Minibinder variants against N(4)-acetylcytidine amidohydrolase

Target, N(4)-acetylcytidine amidohydrolase: MKREITFFGCFEADILADRKTITIRDSSESDFHPGEVLRVCRNEDGVFFCHIKVKSVMPMTLDELSERHAEQENMSLDELKKVIKAIYPGLDQFYVIEFTRC

Starting minibinder: QNVTLPEAQRFLRREIPHLRRTRRRLRRILRTSRLSGAERAETRSAIAEITQRIALAKELLDGGASAAKILFFMEVADLDTWQRAKRLIEAQ

Predicted starting complex, target first:
């Protein structure tokens, strides 16, 4: 059976419409590989809603975030950095997973 | 467009009782299960993190946070805490 990744239901429409193509995760959800096809399930109830193919998994620090990453989160880059520091103090390394729906 | 502010707020409000239920299950595990010292410490840590997430979720709602800030909180709240809590619950 294909491996799984979860998203809260609030992201389902954007993923199905190809508007959301990245997600930010920590090291516990960083063991995916380019080319891997994942079953996408809603976090709330575990219900499958699509497949995605992993394009890349890039380790990043706060200073390595780009305008492109901030646009995916609907914020300016400065705002995104402020929000990460405010909500998750001490989170200094994370992973940007890029994917396509398949 | 994407998720509206009322929709983001609705998703966040629905998450709070889910977090509370998970915390209750972890608290029950602490009371009723044979845990190693390491398992007990991990369970207490998960309870503390869930308690903090509930507090942050309420602060975002009460403070009038933007849809983008709420959705970002939801995106990163998918992280380690929920997966760790599920592992702890399933191991018992």
């Amino acid at each position: 059976m294909k491996r799984e990744i979860t998203f809260f239901g609030c992201f389902e429409a954007d993923i199905l419409a190809d508007r959301k193509t990245i997600t930010i995760r920590d090291s516990s959800e960083s063991d995916f590989h380019p080319g891997e096809v994942l079953r996408v399930c809603r976090n709330e109830d575990g219900v499958f809603f699509c497949h995605i193919k992993v394009k890349s998994v890039m380790p990043m620090t706060l200073d390595e975030l780009s305008e492109r990453h901030a646009e995916q989160e609907n914020m300016s880059l400065d705002e995104l950095k402020k929000v990460i520091k405010a909500i998750y103090p001490g989170l200094d390394q994370f992973y940007v997973i890029e994917f396509t729906r398949c | 467009q994407n998720v509206t502010l009322p929709e983001a707020q609705r998703f966040l409000r629905r998450e709070i009782p889910h977090l509370r239920r998970t915390r209750r299950r972890l608290r029950r595990i602490l009371r009723t299960s044979r845990l190693s010292g390491a398992e007990r410490a991990e369970t207490r840590s998960a309870i503390a993190e869930i308690t903090q997430r509930i507090a942050l979720a309420k602060e975002l709602l009460d403070g009038g946070a933007s849809a983008a800030k709420i959705l970002f909180f939801m995106e990163v709240a998918d992280l380690d805490t929920w997966q760790r809590a599920k592992r702890l619950i399933e191991a018992q």

All structures and effects on binding described here are computed predictions, plausible but not measured.

1. F72V and L79M, when placed in the starting design, leave predicted binding about where it was. On the binder's third helix, Phe72 rests against target Ile24, Glu73, Met75, Leu80, Val83 and Ile84, a largely hydrophobic patch. The smaller valine no longer reaches Ile24 or Ile84. Binder Met79 keeps leucine's contact with target Arg25 and adds Ile24, so one mutation may offset the other, though neither is tested alone. The starting sequence remains the working design.

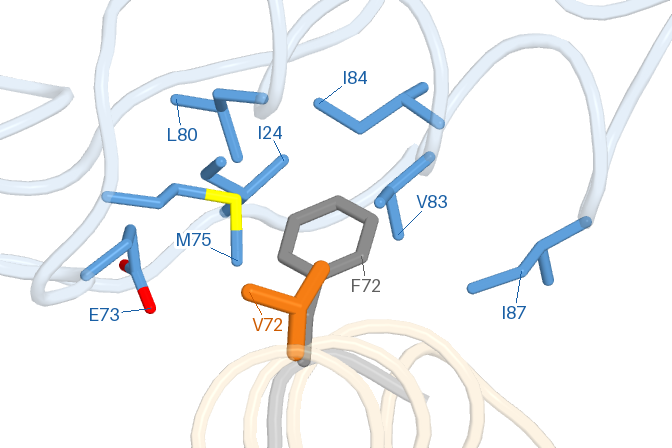
F72V beside target Ile24, Met75, Leu80, Val83 and Ile84, with the old side chain in gray, the new one in orange and target residues in blue. In every panel, a dashed line is a polar contact in that particular model; the text counts only contacts that most of the models share.

2. Next is E75L. Predicted verdict: a large loss. Binder Glu75, on helix 3, forms a salt bridge with target Lys20, hydrogen bonds to target Thr23 and the Ile24 backbone, and lies against target Phe11. Leucine offers similar bulk but neither a charge nor side-chain hydrogen-bond acceptors. The variant cannot be placed reliably on the target, which suggests that these polar contacts anchor the helix. Glu75 stays.

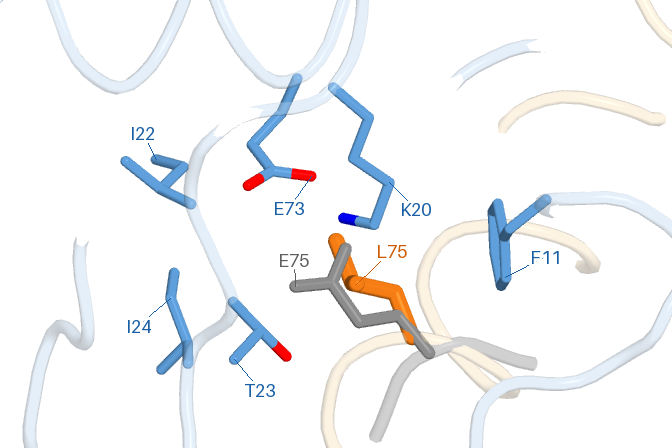
E75L with target Phe11, Lys20, Thr23 and Ile24.

3. Against the target, the L71I and D80K form is predicted to perform worse than the working design. Both positions are on helix 3, where Leu71 touches target Cys10 and Phe11, and Asp80 sits near the like charge of target Asp26. Lysine would seem to suit that acidic neighbor, while β-branched isoleucine is less favorable in a helix than leucine. With no dependable bound structure for the variant, however, the loss cannot be assigned to either mutation, and both are dropped.

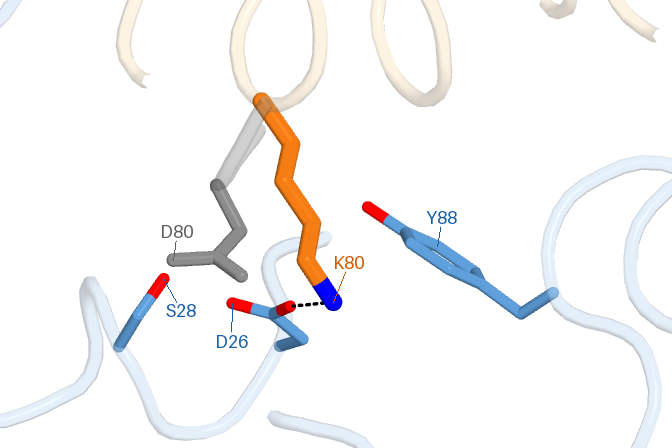
D80K with target Asp26, Ser28 and Tyr88.

4. Consider F11W with A68M. The pair badly hurts predicted binding. Binder Phe11, on helix 1, lies against target Gly9 and Cys10, and binder Ala68, on helix 3, meets target Asn74. Both replacements are larger, so crowding at either site is plausible, but the modelled complex is too uncertain to show it. Neither is kept.

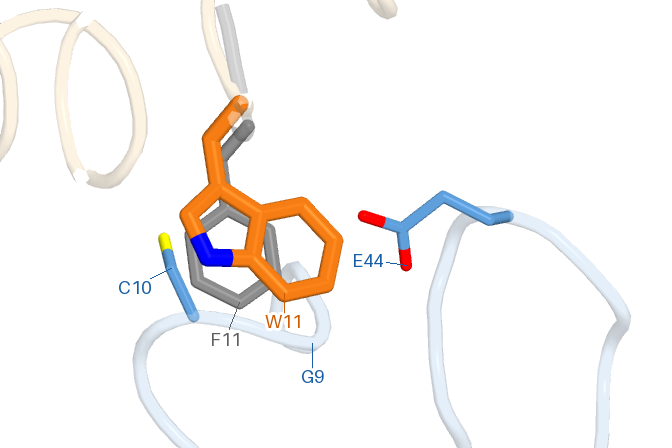
F11W with target Gly9, Cys10 and Glu44.

5. E75R, when placed in the working design, shifts predicted binding sharply for the worse. Where glutamate pairs with target Lys20 and accepts a hydrogen bond from the target Ile24 backbone, arginine brings a positive charge and hydrogen-bond donors. It could in principle pair with nearby target Glu73, but no well-defined binding arrangement emerges. The site appears to favor a carboxylate despite that acidic neighbor, and Glu75 is retained.

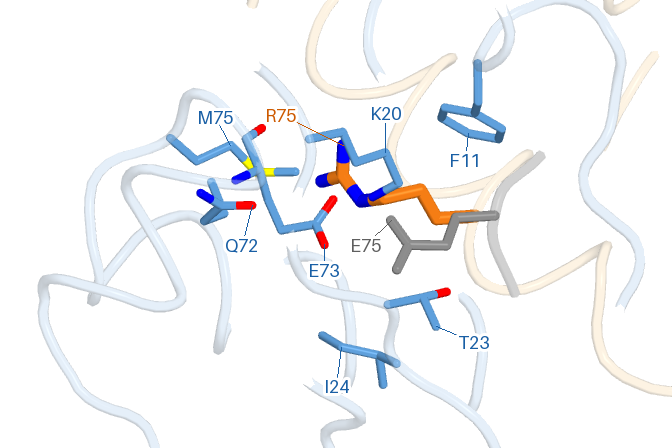
E75R laid onto the earlier design's pose, with target Lys20, Thr23, Ile24 and Glu73.

6. Next are Q1S and L79N. Predicted verdict: a gain. In the binder's N-terminal loop, Gln1 only grazes target Arg19, whereas Ser1 hydrogen bonds to target Asp14. On helix 3, Asn79 preserves leucine's contact with target Arg25, adds a hydrogen bond to it and reaches target Glu29. Short polar side chains seem to suit these charged surfaces, although their separate contributions are unknown. Both mutations enter the working design.

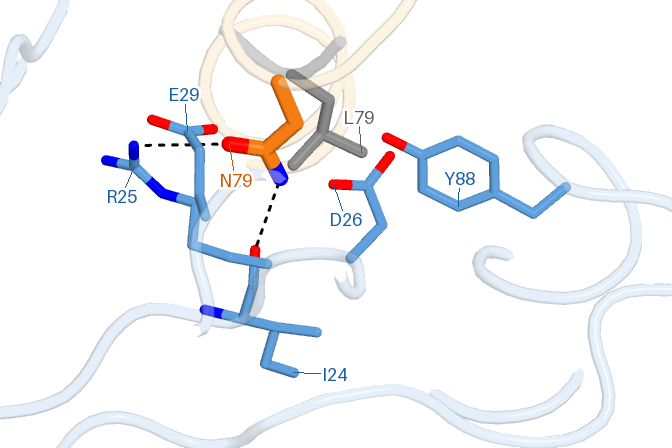
L79N with target Ile24, Arg25, Asp26 and Glu29.

7. Against the target, the E75A and D80S form is expected to perform worse than the working design. Binder Ala75 still touches target Phe11 but gives up the salt bridge to Lys20 and the hydrogen bonds to Thr23 and Ile24. Binder Ser80 replaces a like-charge approach to target Asp26 with a hydrogen bond. That exchange looks favorable, so the missing glutamate is the likelier cause of the loss. Neither mutation is carried forward.

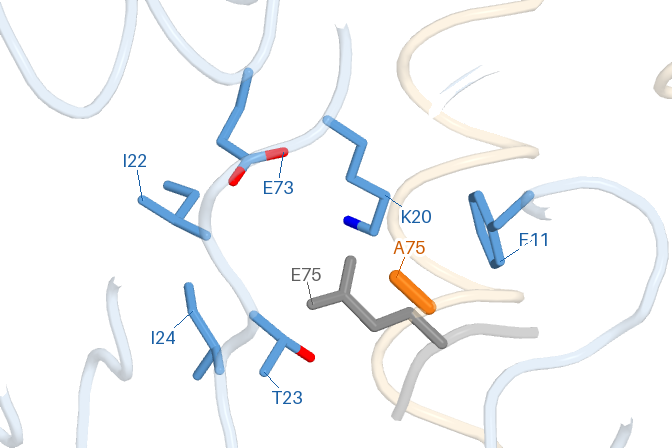
E75A with target Phe11, Lys20, Thr23 and Ile24.

8. Consider F73W with E75N. Together they greatly weaken predicted binding. In the working design, Phe73 on helix 3 leans on target Ile87, and tryptophan would need more room there. Asparagine at binder position 75 can hydrogen bond, but it is shorter than glutamate and has no charge to pair with target Lys20. The variant has no trustworthy placement. Losing Glu75 could be enough to explain this, so the effect of tryptophan stays unknown, and the pair is set aside.

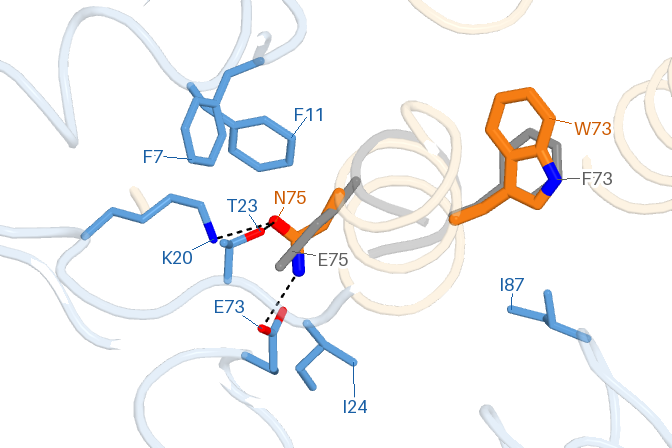
E75N and F73W with target Lys20, Thr23, Ile24 and Ile87.

9. F11M and N79S, when placed in the working design, shift predicted binding unfavorably. Binder Met11 keeps the contact with target Cys10 but loses Gly9. Binder Ser79 hydrogen bonds to target Glu29 but lets go of Arg25. Elsewhere, binder Ser1 loses its bond to target Asp14, and binder Met74 parts from target Cys10 and Phe11. The cost may reflect this scattered loosening more than any single contact. The working design is unchanged.

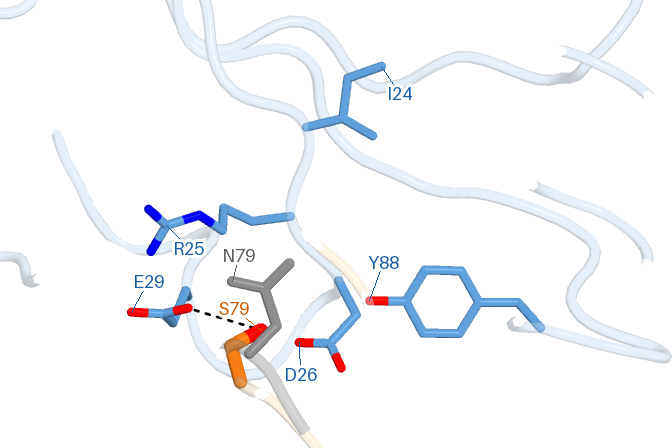
N79S with target Arg25, Asp26 and Glu29.

10. Next are L56Q and W82N. Predicted verdict: a large gain. Leu56, on binder helix 2, only brushes target Ile87, while the amide of Gln56 hydrogen bonds to that residue's backbone. On helix 3, Trp82 has little contact with target Asn43, and Asn82 likewise only skims Asn43 and Phe8. Nearby contacts also change: binder Val76 meets target Ile24, binder Ala77 meets target Tyr88, and binder Asn79 trades its hydrogen bond to target Arg25 for one to Asn43. The new backbone bond may help, and removing the bulky indole may let the helix settle, but the effects cannot be separated. Both mutations are carried forward.

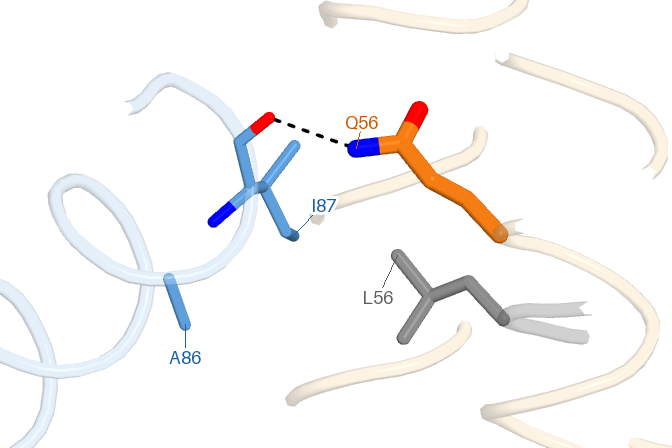
L56Q with target Ala86 and Ile87.

11. Against the target, the E75L form of this updated binder is predicted to perform far worse than the working design. Glu75 still engages target Lys20, Thr23 and the Ile24 backbone, and with leucine the binder again finds no convincing position. The contacts gained elsewhere apparently cannot substitute for this polar anchor, so glutamate stays.

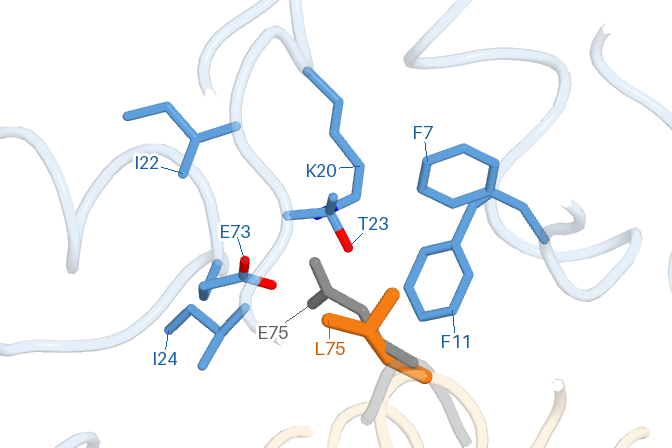
E75L with target Phe7, Phe11, Lys20, Thr23 and Ile24.

12. Consider M74H. It hurts predicted binding. Binder Met74, on helix 3, rests on target Phe8, and histidine keeps that contact while adding target Cys10 and Phe11. Farther along, binder Asp80 loses its hydrogen bond to the target Asp26 backbone, and binder Gln83 loses its bond to target Thr6. A rigid, polar imidazole may suit this nonpolar patch less well than flexible methionine, even though it touches more of it. Met74 is retained.

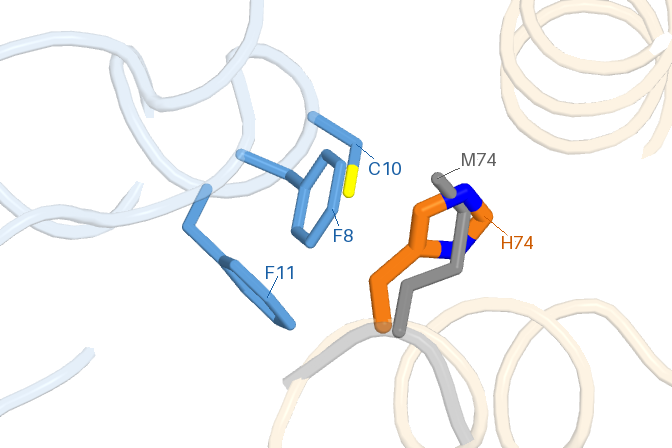
M74H with target Phe8, Cys10 and Phe11.

13. D80A, when placed in the working design, shifts predicted binding strongly for the better. Binder Asp80 contacts target Arg25, Asp26 and Glu29 and hydrogen bonds to the Asp26 backbone, but this holds its negative charge close to both acids. Ala80 gives up those side-chain contacts and bonds to target Glu29 through its own backbone, while binder Asn79 also gains a bond to Glu29. The gain belongs to this mutation alone and comes despite a lost salt bridge between binder Arg87 and target Glu29. Relief of charge repulsion is the likely reason, perhaps aided by alanine's preference for helices. D80A joins the working design.

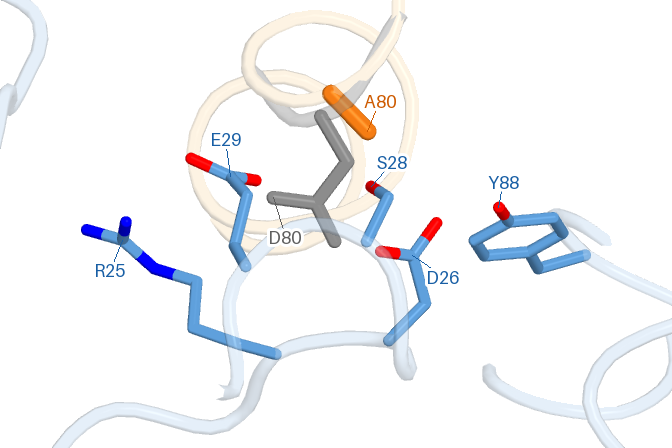
D80A with target Arg25, Asp26, Ser28 and Glu29.

14. Next are V3E and F72Y. Predicted verdict: a large loss. Val3, in the binder's N-terminal loop, has only marginal contact with target Cys10 and Asp14, and Glu3 puts a negative charge beside that aspartate. Binder Tyr72 touches the same target residues as phenylalanine (Met75, Leu80, Val83, Ile84 and Ile87) but brings a hydroxyl to this hydrophobic patch. Charge repulsion, the cost of burying a polar group, or both could be responsible. Neither mutation is kept.

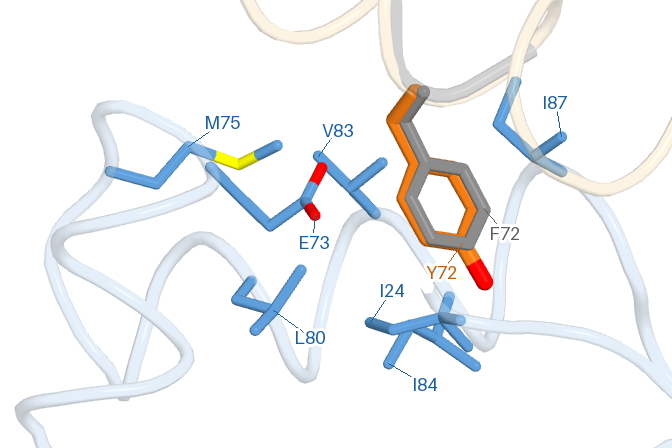
F72Y with target Met75, Leu80, Val83, Ile84 and Ile87.

15. Against the target, the F11N and D78I form is predicted to perform on a par with the working design. Binder Asn11 holds on to target Cys10 but loses Gly9, and Ile78 on helix 3 lies against target Phe8 as aspartate does. Binder Asn82 and the Asn79 backbone gain hydrogen bonds to target Asn43, while binder Asn2 loses its contacts with target Asp14 and Arg19. These changes may cancel, or both positions may simply be tolerant. The working design stays as it is.

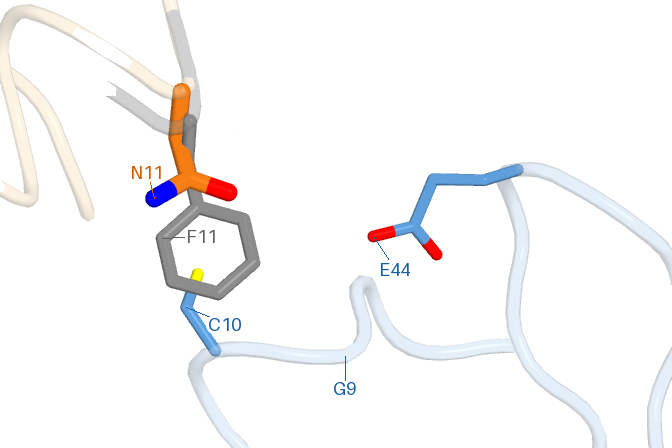
F11N with target Gly9, Cys10 and Glu44.

16. Consider N2P with V76P. The pair severely weakens predicted binding. In the N-terminal loop, binder Asn2 makes a backbone hydrogen bond to target Asp14 and touches target Arg19, whereas Pro2 makes no lasting contact. On helix 3, Pro76 keeps valine's contact with target Tyr88 but loses Ile24, and binder Ala77 and Asp78 part from target Tyr88 and Phe8, respectively. Proline has no backbone NH to donate, so it could both break the loop's bond and distort the main binding helix. Both mutations are dropped.

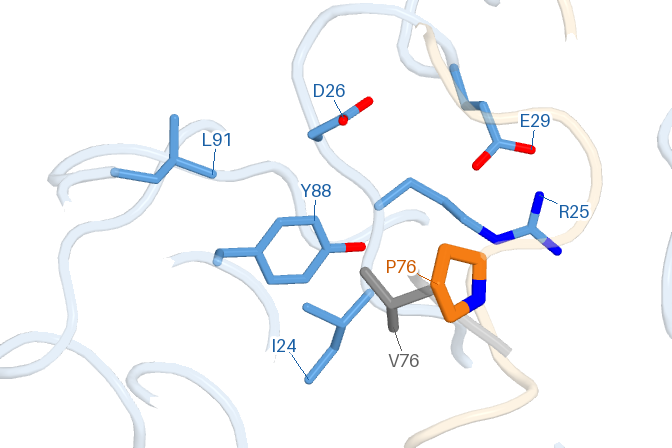
V76P with target Ile24, Arg25 and Tyr88.

The best design overall is variant 13, which carries Q1S, L56Q, L79N, D80A and W82N. Its predicted binding is far better than that of the starting design, and its interface is modelled with confidence.

Final sequence: SNVTLPEAQRFLRREIPHLRRTRRRLRRILRTSRLSGAERAETRSAIAEITQRIAQAKELLDGGASAAKILFFMEVADNATNQRAKRLIEAQ

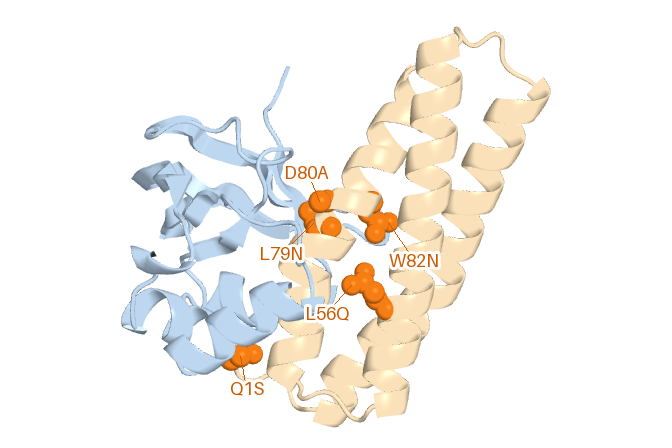
The whole final complex, with the target in pale blue, the binder in pale orange and the side chains that differ from the start as orange spheres.

The predictions favor an interface carried by binder helix 3, with glutamate at position 75 to engage target Lys20, Thr23 and the Ile24 backbone. Every variant that replaces it fares worse, and leucine and arginine each do so alone. Around it, the modelled interface is mostly nonpolar. Binder Phe72 covers the target patch of Met75, Leu80, Val83, Ile84 and Ile87, although valine is tolerated there alongside L79M. Binder Leu71 and Met74 share the target surface of Phe8, Cys10 and Phe11, with methionine preferred to histidine at 74. Binder Phe73, Val76 and Ala77 together meet target Ile87, Ile24 and Tyr88.

Toward the edges, the predictions favor uncharged side chains. The clearest case is a small, neutral alanine at binder position 80, facing target Asp26 and Glu29. Binder Ser1 bonds to target Asp14, Gln56 to the target Ile87 backbone, and Asn79 to target Thr6, Glu29 and Asn43, while a compact Asn82 rests on target Asn43. Support for these polar residues comes only from paired mutations. Binder positions 11 and 78 allow some variation, at least in combination.

The predictions argue most firmly against removing binder Glu75 or keeping an acid at position 80. On the weaker evidence of paired mutations, they also discourage an acid near target Asp14, a hydroxyl on the ring at binder position 72, extra bulk at 11 and 68, and proline at 2 and 76.